The target was a cupin type-2 domain-containing protein from Thermotogae.

Target sequence: MIISKPEKVEPIIIDDGKIEKRILIGSKDGAKNFVMRLFKLKPGANTPYHTHDWEHEIFVLKGKIQVVSKDNKTDVTAGTFIFVKPNEEHQFVNVGNEDAEFICVIPYIEGNE

Starting antibody Fv, numbered sequentially along each chain: VH: QVQLQQSGAELVKPGASVKLSCKASGYSFTKGTMYWVKQRPGQGLEWIGEIYLSDSKTNFNEKFKSKATLTVDKSSSTAYMQLSSLTSEDSAVYYCTRRYRRIYWGQGTLVTVSA VL: DIQMTQSPASLSVSVGETVTITCRASENIANDIAWYQQKQGKSPQLLVYAASTLKDGVPSRFSGSGSGTQYSLKINSLQSEDFGSYYCQHFYVTPLTFGGGTKLEIK

A model of the two together, with the target as the first chain:
């Protein structure tokens, strides 16, 4: 059993510190089905606009995030959950003035966490 | 146990087309990605492109976008790659690779383009 | 597209030596990188993924490290079965490009 806090997990620094990604639970912990990640986005930071054949299950913890898809842009705040289906184009943008945070769960996939 | 069985070696003439197959067994074929890799003799690995097994959406390395066509047949659990307008530069071993949770490689298919 | 620059291209070493192979990505790939071993005439075999996670059944003398744009595969105390070619591949965004490869030969 692992009980811990995000600050004890070293972040993967992306985009010159504009994005922090923490693998809270992943393959190194013996997780064989899911990977739980925490993302922290500074104001104006964005994830890549892309698609893939697995889903994201997302819960927004803090801040204001614009969810960008092929035909839509929707602003959401803390307490919102998001399901990105396989093959959906998606991007997340911090459109607020403070850091935004969300939990993102994906399937276990060799090559990605 | 996942296995990817690729079709046998091909000897083809310049200008022709060839269709390579990759049959999957030991898992559900309806999820994940099949992608293809080229390796010329004594050379490295090149990623050609991928096809999503659920909806047949494709993504290509731009270098191969006009060369390769990717399809799937769910009923036979088989992925295909057709290579068109063959030249000597297309002589290589071609691998299929399945990615769903784990990465699995086929055994490769040798294609030889010779006049 | 993200380019993967792998070095060295070839290496001649003796059994028992320690080897380090590097890959530099043209952009940050967020640790989404795998390392493969390929024996002549065989398909590539996964060794390491997510930069540092060792695939089950791979000997512990193999290790991966790095972050951002710089990544390495290390082989401690090289064994005779370790000779062959090694490749990195990123899985960050398509195309999922490979490094140019490293041929590891017996000295």
């Amino acid at each position: 059993m692992i009980i811990s806090k995000p600050e004890k997990v070293e972040p993967i620094i992306i985009d010159d510190g504009k994005i922090e990604k923490r693998i809270l639970i992943g393959s190194k912990d013996g997780a064989k089905n899911f990977v739980m990640r925490l993302f922290k986005l500074k104001p104006g930071a964005n994830t890549p606009y892309h698609t893939h054949d697995w889903e994201h299950e997302i819960f927004v913890l803090k801040g204001k995030i614009q969810v960008v898809s092929k035909d839509n842009k929707t602003d959401v705040t803390a307490g919102t959950f998001i399901f990105v289906k396989p093959n959906e184009e998606h991007q997340f943008v911090n459109v607020g003035n403070e850091d935004a945070e969300f939990i993102c769960v994906i399937p276990y996939i060799e090559g990605n966490e | 146990q996942v296995q990817l069985q690729q079709s046998g070696a091909e000897l083809v003439k310049p200008g022709a087309s060839v269709k390579l197959s990759c049959k999957a067994s030991g898992y559900s074929f309806t999820k994940g990605t099949m992608y293809w890799v080229k390796q010329r003799p004594g050379q490295g690995l090149e990623w050609i492109g991928e096809i999503y097994l659920s909806d047949s959406k494709t993504n290509f390395n731009e270098k191969f976008k006009s060369k390769a066509t990717l399809t799937v047949d769910k009923s036979s659990s088989t992925a295909y790659m057709q290579l068109s307008s063959l030249t000597s530069e297309d002589s290589a071993v071609y691998y299929c690779t399945r990615r769903y949770r784990r990465i699995y490689w086929g055994q490769g298919t040798l294609v030889t383009v010779s006049a | 597209d993200i380019q993967m620059t792998q070095s060295p291209a070839s290496l001649s070493v003796s059994v028992g030596e320690t080897v380090t192979i590097t890959c530099r990505a043209s952009e940050n790939i967020a640790n989404d990188i795998a390392w493969y071993q390929q024996k002549q005439g065989k398909s590539p075999q996964l060794l390491v993924y997510a930069a540092s996670t060792l695939k089950d059944g791979v000997p512990s003398r193999f290790s991966g490290s790095g972050s951002g744009t710089q990544y390495s595969l290390k082989i401690n105390s090289l064994q005779s079965e370790d000779f062959g070619s090694y490749y990195c591949q990123h899985f960050y965004v398509t195309p999922l490009t490979f490094g140019g490869g490293t041929k590891l030969e017996i000295k």

All structures and effects on binding were computed, and should be read as plausible estimates rather than measurements.

## Trial 1: Light-chain A30L

Light-chain A30, which rested against target I14 from CDR-L1, was mutated to leucine. A30L yielded a binder predicted to grip the target far less firmly than the starting design, which remained the incumbent, or best design so far. The mutant could not be placed reliably on the target. Although leucine is chemically suited to an isoleucine neighbour, it may have been too bulky here.

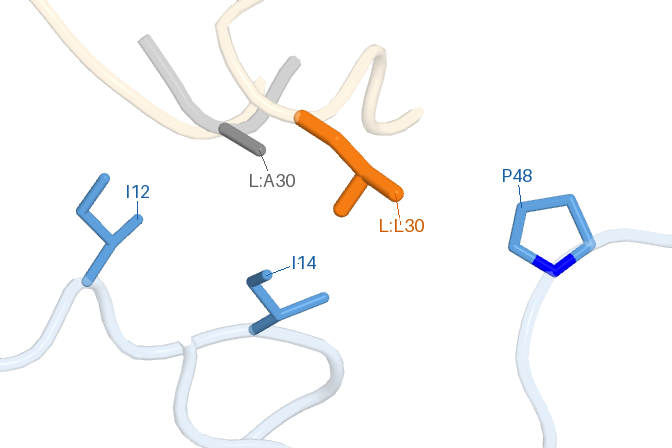
Light-chain A30L near target I12, I14 and P48, with the old side chain in gray, the new one in orange and target residues in blue. Here and below, any dashes link polar atoms that lie close in one sampled model; some don't hold up in repeat predictions, and the text doesn't count them.

## Trial 2: Heavy-chain G32N and R99L

Heavy-chain G32N altered a CDR-H1 glycine that grazed target D53. Heavy-chain R99L replaced a CDR-H3 arginine that lay against target W54 and I109 and hydrogen-bonded to N112 and the E110 backbone. With both applied, contact with the target was expected to weaken, and the pair was discarded. The asparagine still only grazed the target, while the leucine made no stable contact. Losing the arginine's interactions was the likeliest cause, although neither mutation was tested alone.

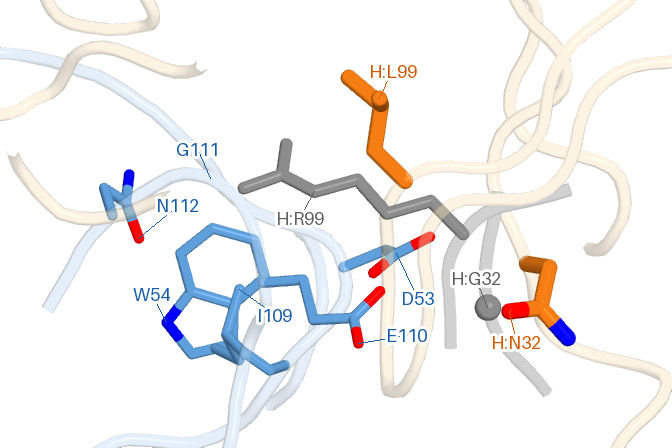
Heavy-chain G32N and R99L with target D53, W54, I109, E110 and N112.

## Trial 3: Heavy-chain Y52N and light-chain A50N

Heavy-chain Y52N replaced a CDR-H2 tyrosine that hydrogen-bonded to target T51 and H52 and touched D53 and N87. Light-chain A50N replaced a CDR-L2 alanine lying against target E113. Following these mutations, the design was predicted to bind more tightly and became the incumbent.

Heavy-chain N52 made only a hydrogen bond to target N87, which heavy-chain D55 no longer engaged. Light-chain N50, however, bonded to the backbone of target G111 and N112. An amide pairs well with exposed backbone, and this gain plausibly outweighed the lost heavy-chain contacts.

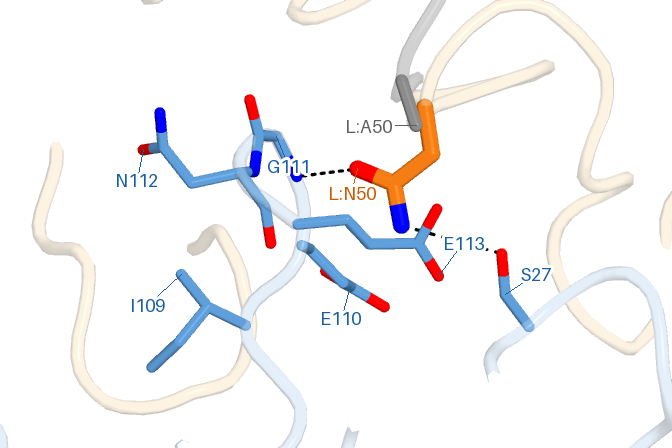
Light-chain A50N with target S27 and I109 through E113.

## Trial 4: Light-chain D32E

Light-chain D32E lengthened a CDR-L1 aspartate that touched and hydrogen-bonded to target N112. Predicted affinity after the mutation stood above that of the incumbent, and it was carried forward. The glutamate kept those contacts, formed a salt bridge with target K21 and bonded to the target E113 backbone. Its extra methylene probably brought the negative charge within reach of the lysine.

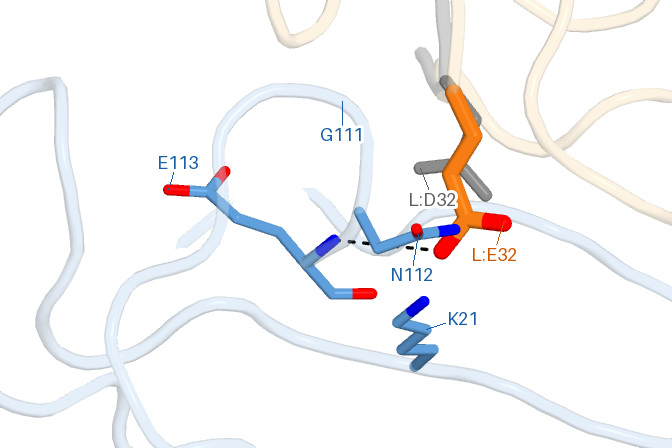
Light-chain D32E with target K21, N112 and E113.

## Trial 5: Heavy-chain R102K and light-chain N50S

Heavy-chain R102K changed a CDR-H3 residue lying against target E110. Light-chain N50S shortened the asparagine, which by then bonded to target S27 and E113 as well as the G111 and N112 backbone. Judged against the incumbent, the pair conferred greatly diminished predicted binding and was rejected. The lysine still touched target E110, but the serine merely rested against target E113. It was probably too short to make the amide's bonds, though the lysine may have shared the blame.

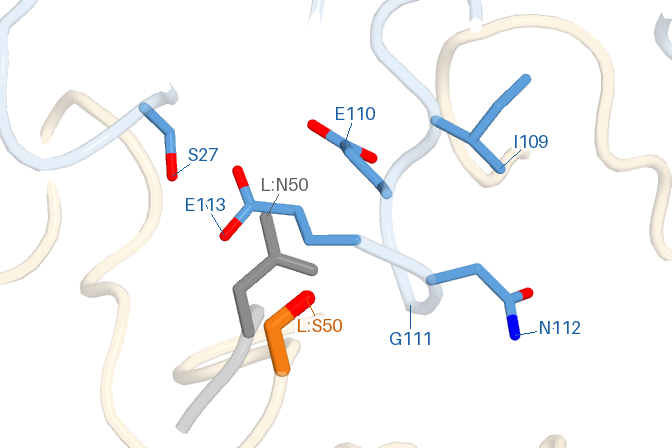
Light-chain N50S with target S27, G111, N112 and E113.

## Trial 6: Heavy-chain R101K and I103N

Heavy-chain R101K and I103N changed CDR-H3 residues whose backbones hydrogen-bonded to target E110. The arginine also touched target P107, and the isoleucine lay against E110 itself. The resulting binder was predicted to grip far less firmly than the incumbent, which was retained. No dependable binding arrangement emerged. The original side chains may have held the loop in shape for its backbone bonds, but their contributions could not be separated.

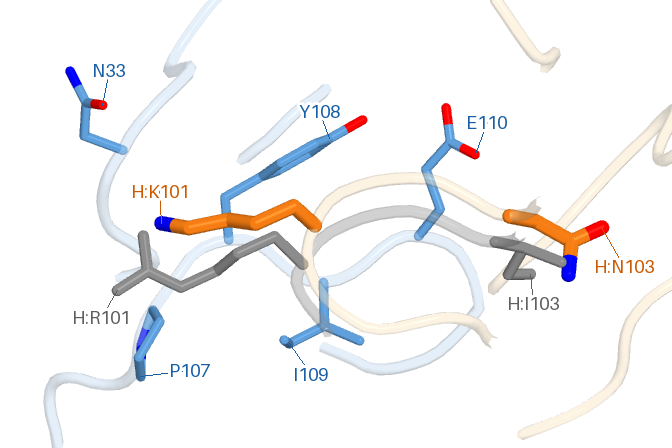
Heavy-chain R101K and I103N with target N33 and P107 through E110.

## Trial 7: Light-chain N50A

Light-chain N50A removed the amide that bonded to target S27, G111, N112 and E113. When it was applied, contact with the target was expected to weaken sharply, so the asparagine stayed. The alanine touched only target E113, and light-chain T53 lost its hold on target S27. This isolated reversion suggested that the amide's hydrogen bonds had contributed to the gain in trial 3.

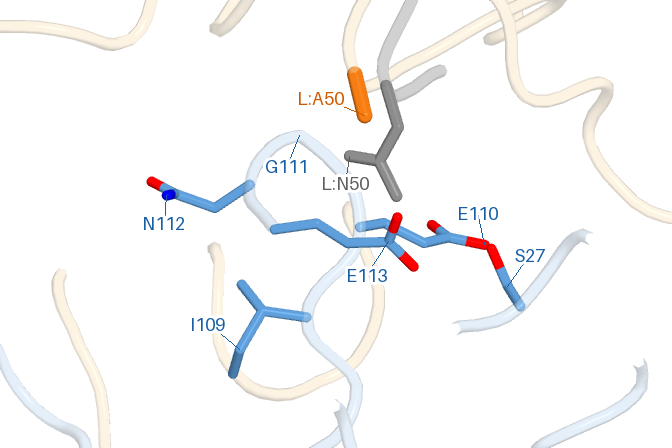
Light-chain N50A with target S27 and I109 through E113.

## Trial 8: Light-chain Y49A

Light-chain Y49A truncated a framework tyrosine that hydrogen-bonded to target Y108 and lay against Y108 and E110. Following the mutation, the design was predicted to bind more tightly and replaced the incumbent. The alanine still touched target E110, now joined by light-chain L46. Light-chain N50 gained a bond to the target I109 backbone while losing those to S27 and E113, and light-chain E32 also lost its bond to target E113. Removing the ring may have let the target's C-terminal segment settle more favorably against the light chain.

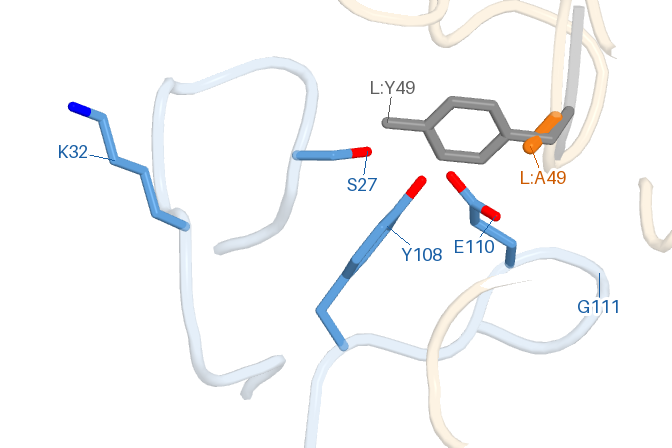
Light-chain Y49A with target S27, Y108 and E110.

## Trial 9: Light-chain N31I and Y92W

Light-chain N31I in CDR-L1 and Y92W in CDR-L3 replaced residues that only brushed target I12 and I14, respectively. Computed affinity afterwards stood below that of the incumbent, and neither was kept. The isoleucine made fuller contact with target I12, whereas the tryptophan remained peripheral. These contacts did not explain the decline.

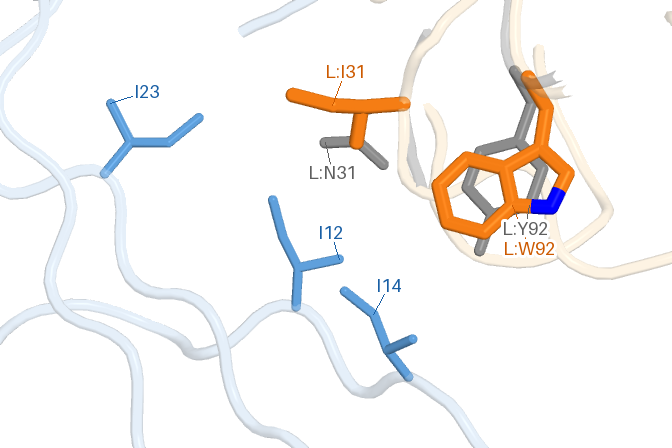
Light-chain N31I and Y92W with target I12, I14 and I23.

## Trial 10: Light-chain A30V

Light-chain A30, then in marginal contact with target I12, was mutated to valine. Judged against the incumbent, A30V conferred essentially no change in predicted binding and was not adopted. The valine lay against target I12 and I14, while heavy-chain T33 lost a backbone bond to target D53. This compact side chain apparently fitted where leucine had not, but brought no net benefit.

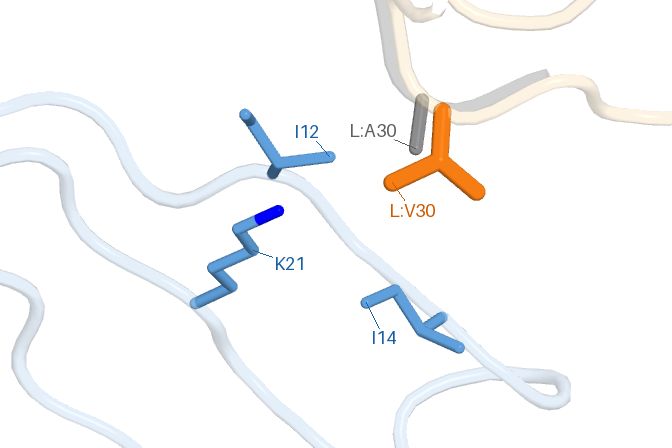
Light-chain A30V with target I12, I14 and K21.

## Trial 11: Light-chain N50A

Light-chain N50A was tested in the Y49A background, where the asparagine bonded to the backbone of target I109, G111 and N112. It yielded a binder with a far weaker predicted grip, and the incumbent stood. The alanine kept only its contact with target E113, and heavy-chain R101 and R102 lost contact with target P107 and Y108, respectively. The asparagine therefore seemed to position this segment for both chains.

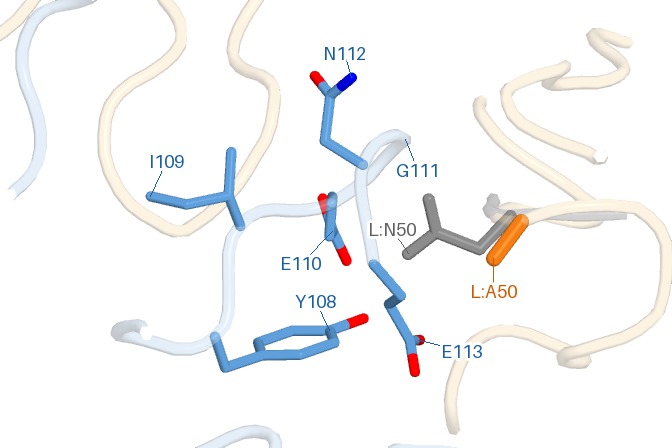
Light-chain N50A with target Y108 through E113.

## Trial 12: Light-chain A51L

Light-chain A51L enlarged a CDR-L2 residue that had no persistent contact with the target. With it applied, binding was expected to strengthen, and the mutant became the incumbent. The leucine did not engage the target either, so the contacts offered no explanation. It may have steadied the loop carrying light-chain N50.

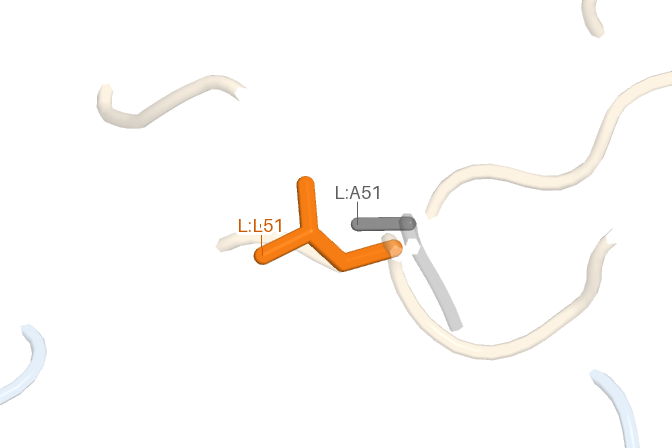
Light-chain A51L, with no target residue near enough to be drawn.

## Trial 13: Light-chain A30Q

Light-chain A30Q placed a glutamine where alanine rested against target I14. Following this mutation, the design was predicted to bind less tightly than the incumbent and was set aside. The glutamine touched both target I12 and I14 but formed no hydrogen bond with the target. A long polar side chain probably suited this confined, nonpolar site poorly, although its flexibility may have made it less disruptive than leucine.

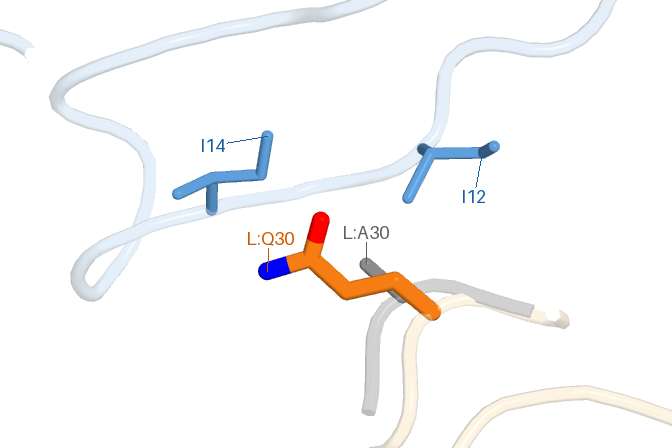
Light-chain A30Q with target I12 and I14.

## Trial 14: Light-chain F91Q

Light-chain F91Q replaced a CDR-L3 phenylalanine that lay against target G111 and bonded through its own backbone to target N112. Modelled affinity then stood far below that of the incumbent, so the phenylalanine was retained. The glutamine still touched target G111, but the backbone bond disappeared and light-chain E32 no longer pressed against target N112. The ring probably gave the glycine a flat, rigid surface that glutamine could not supply.

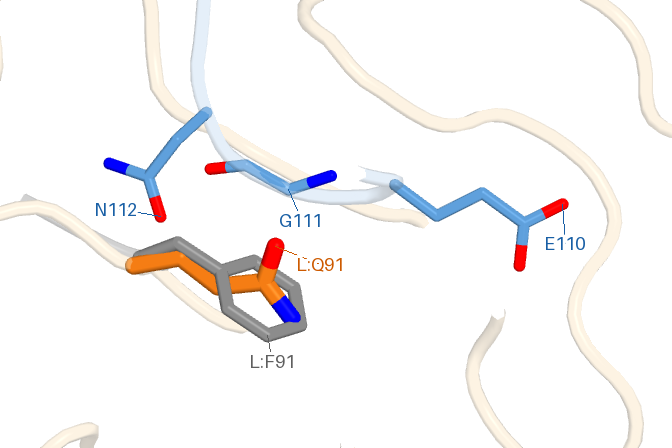
Light-chain F91Q with target E110, G111 and N112.

## Trial 15: Heavy-chain R101V and light-chain N28K

Heavy-chain R101V shortened an arginine lying along target P107 and I109, while light-chain N28K replaced a CDR-L1 asparagine bonded to the target I13 backbone. Relative to the incumbent, the pair conferred diminished predicted binding and was dropped. The valine preserved the backbone pairing with target E110 but lost the arginine's other contacts, and the lysine only skimmed target I13. Either loss could have accounted for the result.

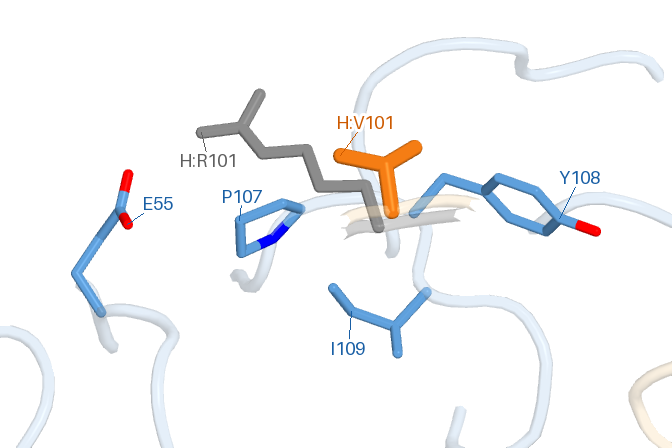
Heavy-chain R101V with target E55, P107, Y108 and I109.

## Trial 16: Light-chain N50A

With light-chain L51 now beside it, light-chain N50A again removed the amide bonded to the backbone of target I109, G111 and N112. The resulting binder was predicted to grip less firmly than the incumbent and was not kept. The alanine touched only target E113, and light-chain A49 lost contact with target E110. The penalty was milder than before, but the missing hydrogen bonds remained its likely source.

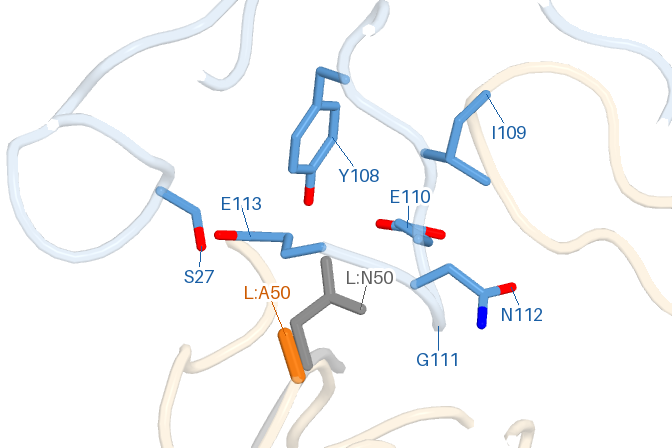
Light-chain N50A with target S27 and Y108 through E113.

## Trial 17: Heavy-chain G32P

Heavy-chain G32P replaced the CDR-H1 glycine that grazed target D53. When it was applied, contact with the target was expected to weaken, and the incumbent was retained. The proline likewise only grazed that residue. Heavy-chain Y100 gained contact with target D53 and W54, but heavy-chain R99 lost its hold on target I109 and the E110 backbone. As perhaps in trial 2, replacing the small, flexible glycine may have disturbed CDR-H3.

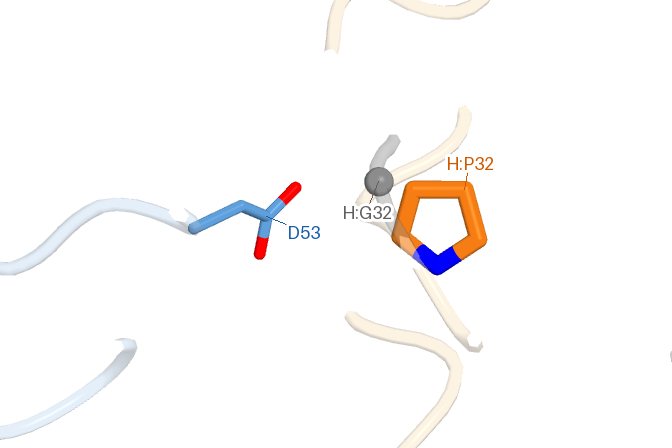
Heavy-chain G32P with target D53.

## The final design and the target's preferences

The best design came from trial 12 and carried heavy-chain Y52N with light-chain D32E, Y49A, A50N and A51L. It was predicted to bind far better than the starting design, and its interface was modelled with confidence.

Final sequence: VH: QVQLQQSGAELVKPGASVKLSCKASGYSFTKGTMYWVKQRPGQGLEWIGEINLSDSKTNFNEKFKSKATLTVDKSSSTAYMQLSSLTSEDSAVYYCTRRYRRIYWGQGTLVTVSA VL: DIQMTQSPASLSVSVGETVTITCRASENIANEIAWYQQKQGKSPQLLVANLSTLKDGVPSRFSGSGSGTQYSLKINSLQSEDFGSYYCQHFYVTPLTFGGGTKLEIK

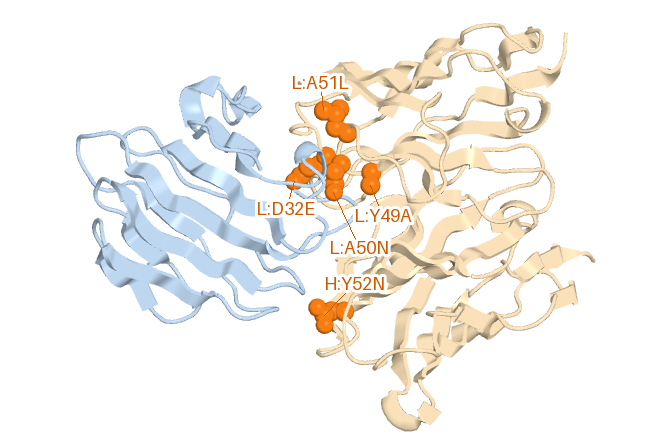
The final complex, with the target in pale blue, the binder in pale orange and side chains that differ from the start as orange spheres.

The predictions favored a binder that held the target's C-terminal segment, P107 to E113, between both chains. On the light chain, this meant an asparagine at position 50 to bond to target backbone, a glutamate at 32 to reach target K21, and an aromatic ring at 91 against target G111. Alanine was preferred to tyrosine at light-chain 49, and leucine at 51 apparently helped indirectly. On the heavy chain, long arginines at 99 and 101 lay along the segment while the backbones of 101 and 103 bonded to target E110, although these positions were only mutated in pairs. The salt bridge from light-chain K55 to target E110 and the bonds from heavy-chain T33 to target D53 and from heavy-chain N52 and S54 to target N87 supported this core, but were not tested individually.

The predictions disfavored shortening light-chain N50, replacing light-chain F91 with a flexible polar residue, placing long side chains at light-chain 30 and putting proline at heavy-chain 32. Added contact with target I12 and I14 never accompanied a predicted gain, so the preference was for well-placed polar groups around the C-terminal segment over extra bulk at that hydrophobic patch.